# Designing a minibinder against a Pseudoalteromonas DUF1456 protein

The target is a DUF1456 domain-containing protein from Pseudoalteromonas.

Target sequence: MTNNDLLFKIHTIFNHTTLEMLEIFALAEQIVTEAQLNAWILKSDEAGSQPCDDKSLETFLNGYIVHKRGPSDKGIPALSIKLNNNIIFTKLKIALNLKAEDLIAHFEIAGLELSKHEISAFFRKPANKHYKKCTSQTLACFMKGVTLKNSTIPKPLQDVRFRTAEQFMI

Starting binder sequence: QEEAERKLRIMARLLAYYRKFKKRGKPRRAKIIRAFAEQILEESAEELSNNREYRELIKELREEDEQ

A model of the two together, with the target as the first chain:
């Protein structure tokens, strides 16, 4: 799973418009043009596709946490020296507000049974002897679970009732 | 029409974030959020200049500058 594939999946699974994706970057202090975003969400074999760098993907995920959870007094987390799937998975878990039981259910609907212990191993520090590397296959399985759960329980329409910025923050 | 409603939602959310970042002493983030909101307002002016919610958002943003 490439960085482009992950951006494309967030764009499509959660039905975020390109403008909303640009907003997410802005929340994490990166201004991205629509042309650049469109080049990142194309498949690698499509004309005009450009690879999304790790710094831009991690910036997006930081902004996505703000978008989904609201701003924090702690500010925007520093970017990782080397981005990996464990970091990506952690930020997705935080943004989507998923607990261990939710993660188990997401894997289960995608056809993978994981224990609570196996789930927690992905979120340990790399120096911990129980740390488990999140493979591209594991991350893809999680995103399959996200897709399936989002398609079977549609989000209700709530946004059309807001008149002010304060009402929108509920 | 649906696109206009989505743009209005985004602008309202950006104004809420702008207020929060200003209040919390985060001027760099507030400035970036404000710049993005202004870009959307400019791009939407032809489509939405007569829209009541659009005009109210512009009024609210101007009031933030006066505080």
């Amino acid at each position: 799973m490439t960085n482009n594939d992950l951006l494309f999946k967030i764009h499509t699974i959660f039905n975020h418009t390109t403008l909303e994706m640009l907003e997410i970057f802005a929340l994490a202090e990166q201004i991205v043009t629509e042309a650049q975003l469109n080049a990142w969400i194309l498949k690698s074999d499509e004309a005009g596709s450009q690879p999304c760098d790790d710094k831009s993907l991690e910036t997006f995920l930081n902004g996505y946490i703000v978008h989904k959870r609201g701003p924090s007094d702690k500010g925007i987390p520093a970017l990782s020296i080397k981005l990996n799937n464990n970091i990506i998975f952690t930020k997705l878990k935080i943004a989507l507000n998923l607990k261990a039981e939710d993660l188990i259910a997401h894997f289960e609907i995608a056809g993978l049974e994981l224990s609570k212990h196996e789930i927690s191993a992905f979120f340990r520090k790399p120096a911990n002897k129980h740390y488990k590397k999140c493979t591209s296959q594991t991350l893809a399985c999680f995103m399959k679970g996200v897709t399936l759960k989002n398609s079977t329980i549609p989000k209700p329409l709530q946004d059309v009732r807001f008149r002010t910025a304060e009402q929108f923050m509920i | 029409q649906e696109e206009a409603e989505r743009k209005l939602r985004i602008m309202a959310r950006l104004l809420a974030y702008y207020r929060k970042f200003k209040k919390r002493g985060k001027p760099r983030r507030a400035k970036i959020i404000r710049a993005f909101a202004e870009q959307i307002l400019e791009e939407s002016a032809e489509e939405l200049s007569n829209n009541r919610e659009y005009r109210e958002l512009i009024k609210e943003l101007r009031e933030e500058d006066e505080q």

All structures and binding outcomes here are computed predictions, and none comes from an assay.

## 1. Lys7Val

Lys7, in the binder's first helix, just grazes the target's Leu19. What would you expect if it became valine?

Expect weaker binding, according to the prediction, so the starting design remains the parent. The variant cannot be placed reliably on the target. Valine's branched side chain is unfavorable in helices, which may contribute, but the contacts offer no explanation.

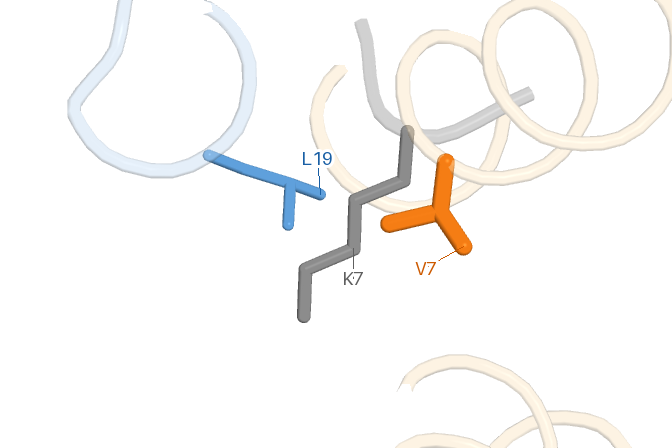
Lys7Val beside the target's Leu19, with the old side chain gray, the new one orange and the target blue. These views use one predicted model apiece and draw its polar contacts as dashes; the description keeps to bonds found in a majority of the models.

## 2. Ile33Lys

Ile33, in the binder's second helix, rests against the target's Ala26 and Leu27. How does Ile33Lys fare against the parent?

It fares far worse in the prediction, with no dependable binding position. The likely reason is that a charged amine is costly to bury against these nonpolar residues, where isoleucine fits naturally.

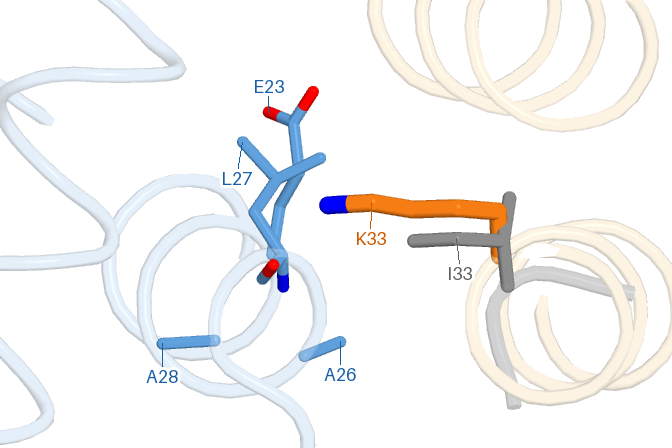
Ile33Lys, laid onto the parent's pose, with the target's Glu23, Ala26, Leu27 and Ala28.

## 3. Lys7Leu

Does binding get worse or better when the binder's Lys7, at the fringe of the target's Leu19, becomes leucine?

Worse, the model suggests, and the binding position is again uncertain. Leucine suits helices well, so valine's branching cannot be the whole story at this position. Both substitutions remove a positive charge, which may matter near the target's acidic Glu20 and Glu23.

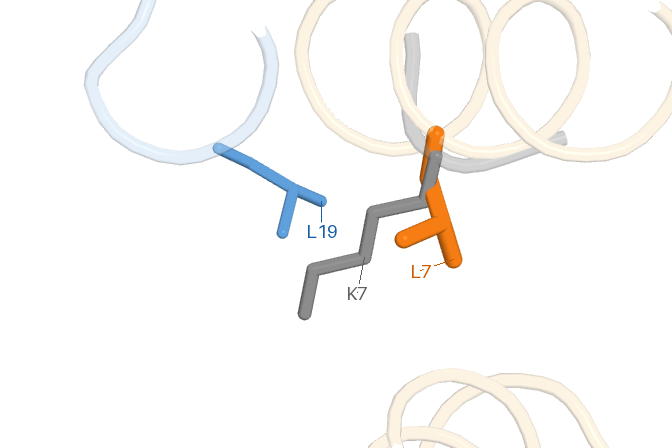
Lys7Leu near the target's Leu19.

## 4. Ala16Phe + Tyr17Phe + Arg29Met

The binder's Ala16 has no regular partner on the target, while Tyr17, also in the first helix, lies against the target's Leu27 and Pro71. Arg29, in the second helix, forms a salt bridge with the target's Glu29 and touches Gly75 and Ile76. Is binding preserved with Ala16Phe + Tyr17Phe + Arg29Met?

No, predicted binding is greatly reduced, and no trustworthy complex emerges. The design adds a bulky ring and removes a hydroxyl and a charge all at once, so no single substitution can be blamed.

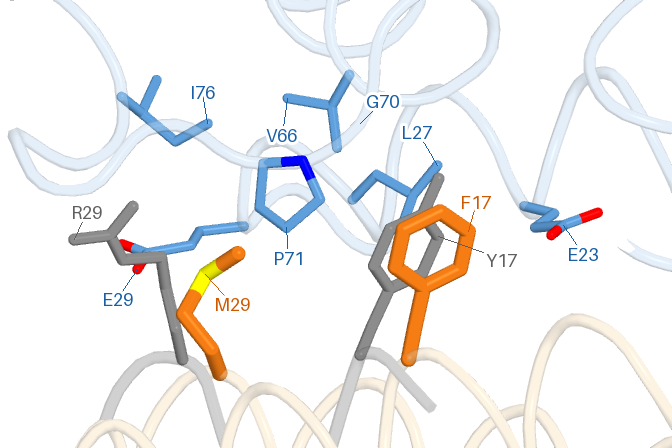
Tyr17Phe and Arg29Met among target residues including Leu27, Glu29, Pro71 and Ile76.

## 5. Arg6Glu

Arg6, early in the binder's first helix, leans against Thr17 in a target loop. How does Arg6Glu alter recognition of the target?

Predicted recognition improves, and this design becomes the parent. Glu6 keeps the contact and adds a hydrogen bond to Thr17, although the binder's Leu14 loosens against the target's Glu23. A carboxylate is a good hydrogen-bond acceptor, and the new bond plausibly explains the gain.

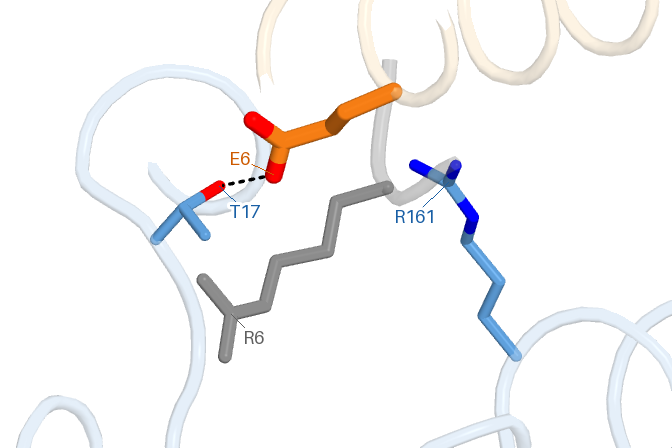
Arg6Glu with the target's Thr17 and Arg161.

## 6. Leu14Tyr

In the parent, Leu14 of the first helix only brushes the target's Glu23. What would you expect from Leu14Tyr?

Expect much weaker binding: the prediction no longer settles on a binding position. A light contact need not mean spare room. The larger ring may crowd the target's helix or disturb the fit between the binder's own helices.

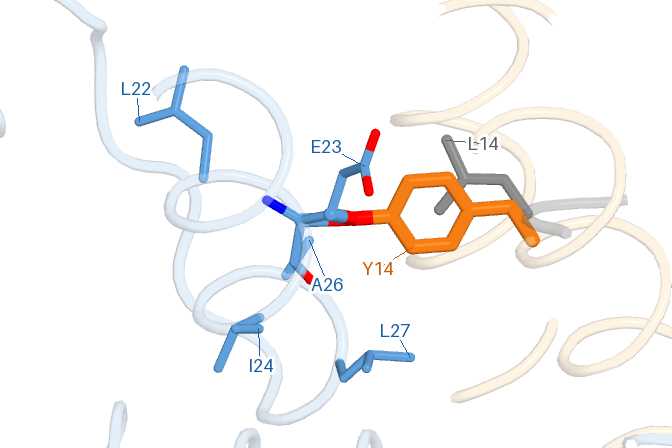
Leu14Tyr beside the target's Leu22, Glu23, Ile24, Ala26 and Leu27.

## 7. Arg29Ala

The binder's Arg29 pairs with the target's Glu29 and reaches the loop residues Gly75 and Ile76. How does Arg29Ala compare with the parent?

It is predicted to fare better, and it becomes the new parent. Ala29 still touches the target's Glu29, but the salt bridge and the other contacts are gone. The remaining contact does not explain the gain. Perhaps an exposed salt bridge is worth little here, and a small, helix-favoring residue lets the binder sit more comfortably.

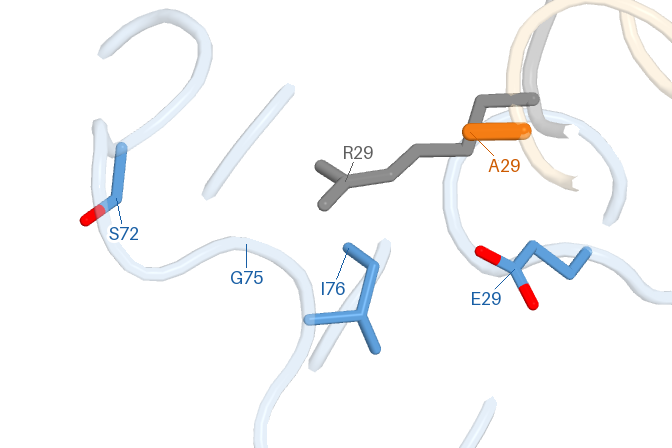
Arg29Ala with the target's Glu29, Ser72, Gly75 and Ile76.

## 8. Ile10Val + Arg13Lys + Arg24Gln

Along the binder's first helix, Ile10 touches the target's Leu19, and Arg13 forms salt bridges with Glu20 and Glu23. Arg24 pairs with the target's Asp73 and hydrogen-bonds to the backbone of Pro71. Can you tell whether binding gets worse or better with Ile10Val + Arg13Lys + Arg24Gln?

Worse, by the prediction. Val10 still meets Leu19, now joined by the binder's Glu6, but Lys13 bridges only to Glu23, and Gln24 merely skims Pro71, Ser72 and Asp73. The lost charge pairs are a likely cause, though the substitutions cannot be judged separately.

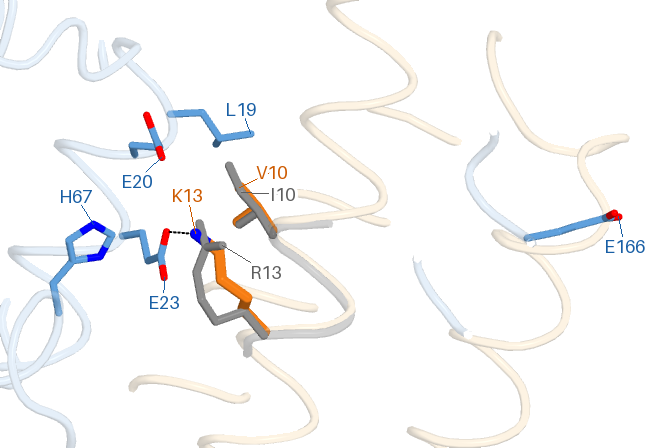
Arg13Lys and Ile10Val with target residues including Leu19, Glu20 and Glu23.

## 9. Arg9Gln + Arg28Asn + Gln39Tyr

The binder's Arg9, in the first helix, makes no lasting target contact. In the second helix, Arg28 forms a salt bridge with the target's Glu29, and Gln39 grazes Ile31. Is binding preserved with Arg9Gln + Arg28Asn + Gln39Tyr?

No, modelled binding is reduced. Asn28 hardly reaches Glu29, and neither Gln9 nor Tyr39 engages the target. Losing the salt bridge is the most visible change, but the other substitutions could share the blame.

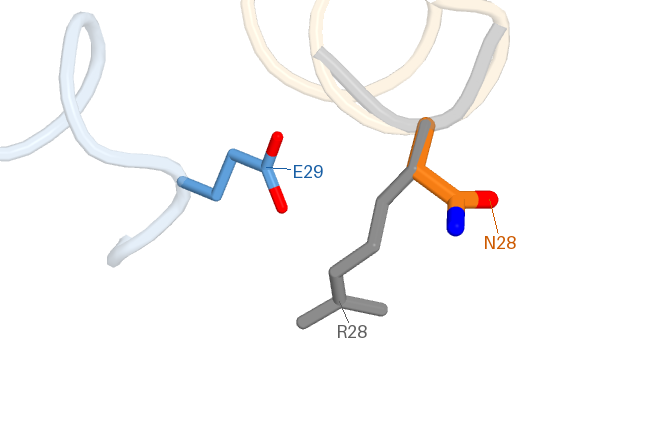
Arg28Asn beside the target's Glu29.

## 10. Lys7Ser

The binder's Lys7 still makes only glancing contact with the target's Leu19. How does a small, polar serine there alter recognition?

Recognition worsens in the model. Ser7 grazes Leu19 much as lysine does, so the contacts leave the loss unexplained. Valine, leucine and serine all lack lysine's charge, which may complement the acidic target surface or help stabilize the binder's helix.

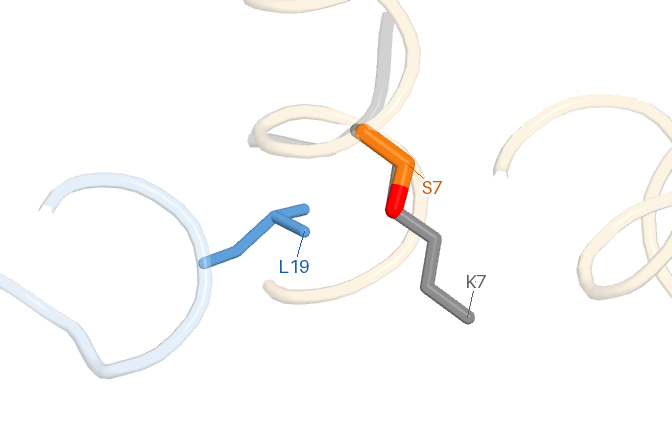
Lys7Ser near the target's Leu19.

## 11. Glu2Arg + Arg24Lys + Ala35Gln

Glu2 and Ala35, in the binder's first and second helices, have no consistent target partners. Arg24 engages the target's Asp73 and the backbone of Pro71. What would you expect from Glu2Arg + Arg24Lys + Ala35Gln?

Expect stronger binding, by the computation, and this design takes over as parent. Lys24 gives up the backbone hydrogen bond but lies against Pro71 and keeps the salt bridge to Asp73. Arg2 and Gln35 form no lasting contacts. Lysine appears sufficient at position 24, but the gain belongs to the set and could partly reflect its greater positive charge.

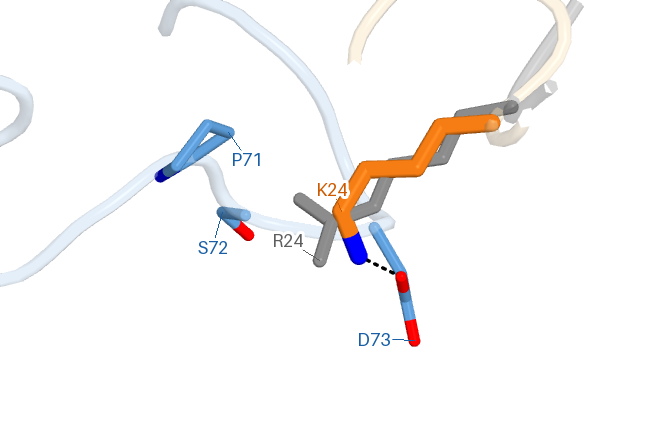
Arg24Lys with the target's Pro71, Ser72 and Asp73.

## 12. Arg13Tyr + Tyr17Leu + Phe21Tyr

On one face of the binder's first helix, Arg13 pairs with the target's Glu20 and Glu23, Tyr17 covers Leu27 and Pro71, and Phe21 touches Pro71. How does Arg13Tyr + Tyr17Leu + Phe21Tyr fare against the parent?

It fares far worse in the prediction, and the binder sits differently. Tyr13 lies against Glu23 and Leu27 without salt bridges, Leu17 scarcely reaches Leu27, and Tyr21 meets Gly70 and Pro71. Lost charge pairing and poorer coverage of Leu27 and Pro71 may both contribute.

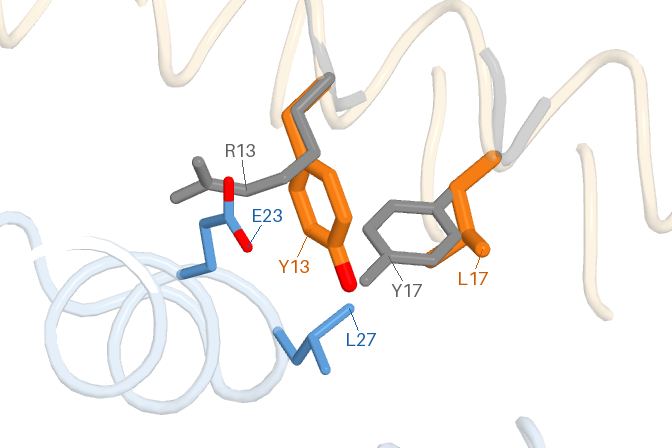
Arg13Tyr and Tyr17Leu with the target's Glu23 and Leu27, the parent laid onto the new pose.

## 13. Arg13Tyr

Does binding get worse or better with Arg13Tyr alone, at the binder residue that bridges the target's Glu20 and Glu23?

Much worse, the model indicates, with no reliable placement on the target. This substitution is therefore enough to cause a large loss without the other two. A neutral ring presumably cannot replace a positive group spanning neighboring carboxylates.

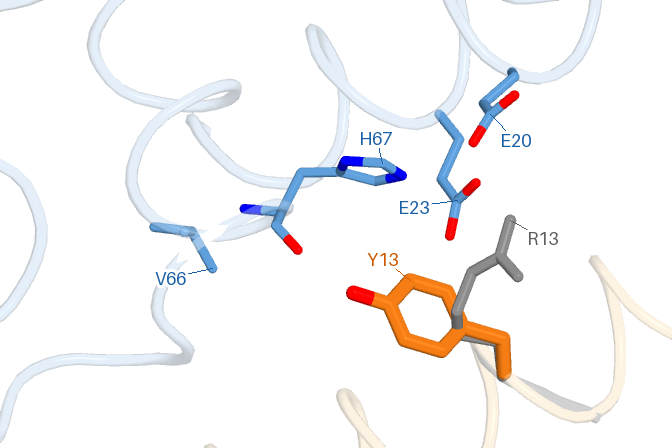
Arg13Tyr, laid onto the parent's pose, with the target's Glu20, Glu23, Val66 and His67.

## 14. Lys26Gln

Lys26, in the loop between the binder's first two helices, hydrogen-bonds to the backbone of the target's Asp73. Is binding preserved with Lys26Gln?

It is predicted to be preserved and improved, making this the parent. Gln26 bonds to the backbone of the target's Ser72 instead. The binder's Phe21 now also reaches Leu27, and Ala29 gains a backbone hydrogen bond to the target's Glu29. A backbone partner requires no charge, and the shorter glutamine may let the surrounding residues settle closer.

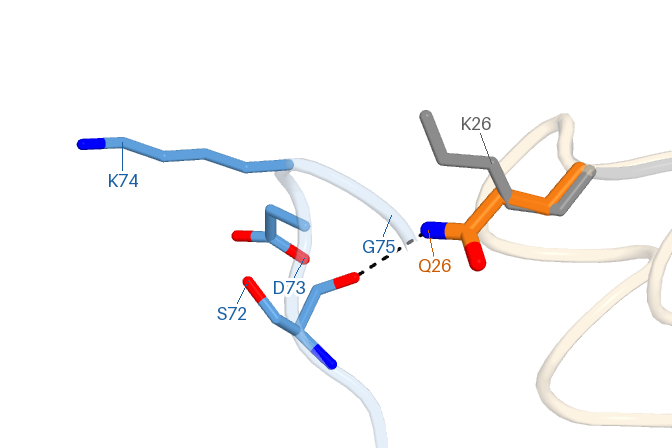
Lys26Gln with the target's Ser72, Asp73, Lys74 and Gly75.

## 15. Glu6Phe + Tyr17Ser + Ile32Val

The binder's Glu6 hydrogen-bonds to the target's Thr17, and its Tyr17 rests on Leu27 and Pro71. Ile32, in the second helix, touches the target's Ala26, Glu29 and Ile31. How does Glu6Phe + Tyr17Ser + Ile32Val alter recognition?

Predicted binding is about unchanged, and the parent stays. The binder adopts a different pose, however: Phe6 meets the target's Leu22, Val32 and Thr33, Ser17 hydrogen-bonds to Glu23, and the binder's Val32 brushes Ser72, Asp73 and Gly75. New contacts may offset the lost ones, so this does not show that the original pose tolerates these substitutions.

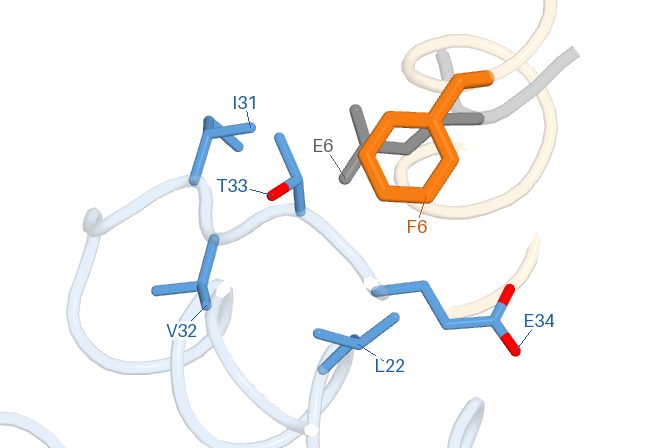
Glu6Phe with target residues including Leu22, Val32 and Thr33, the parent laid onto the new pose.

## 16. Arg13Leu

What would you expect if the binder's Arg13, partner of the target's Glu20 and Glu23, became leucine?

Expect far weaker predicted binding, with no dependable pose. Leucine is smaller than tyrosine and favors helices, yet it also brings a large loss. The missing positive charge is the likely common cause.

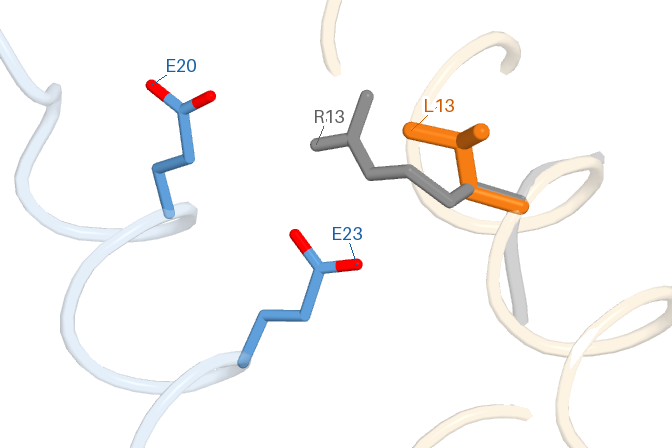
Arg13Leu, laid onto the parent's pose, with the target's Glu20 and Glu23.

## What the target wants

The best design overall is design 14, which carries Glu2Arg + Arg6Glu + Arg24Lys + Lys26Gln + Arg29Ala + Ala35Gln. It is predicted to bind far better than the starting design, with a confidently modelled interface.

Final binder sequence: QREAEEKLRIMARLLAYYRKFKKKGQPRAAKIIRQFAEQILEESAEELSNNREYRELIKELREEDEQ

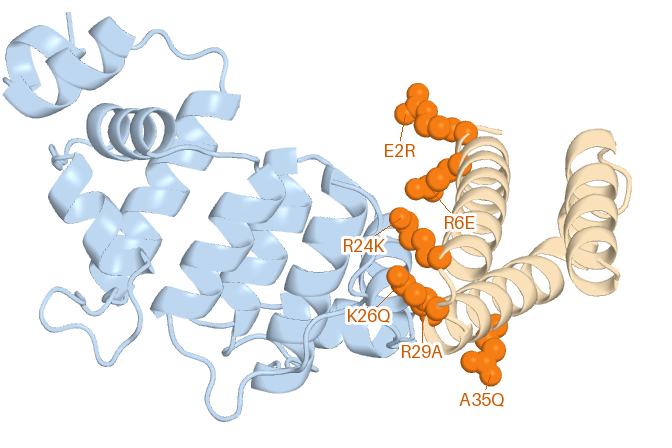
The final complex, with the target pale blue, the binder pale orange and the side chains that differ from the start as orange spheres.

The predictions favor a nonpolar face against the target's Leu19, Leu22, Ala26, Leu27, Ile31 and Pro71. The binder supplies it with Ile10, Ile32, Ile33 and Ile40 and the rings of Tyr17, Phe21 and Phe36. Of these, only Ile33 is tested alone.

They also favor positive side chains opposite the target's acids. The clearest case is Arg13 against Glu20 and Glu23, while the support for Lys24 against Asp73 and Arg28 against Glu29 comes from combined substitutions. At the binder's edges, they favor glutamate at position 6 for the target's Thr17, glutamine at 26 for the backbone of Ser72, and a small alanine at 29.

The predictions argue against a neutral residue at binder position 13, a charge at 33, a bulky ring at 14, and replacing Lys7 with an uncharged residue, however slight its contact looks.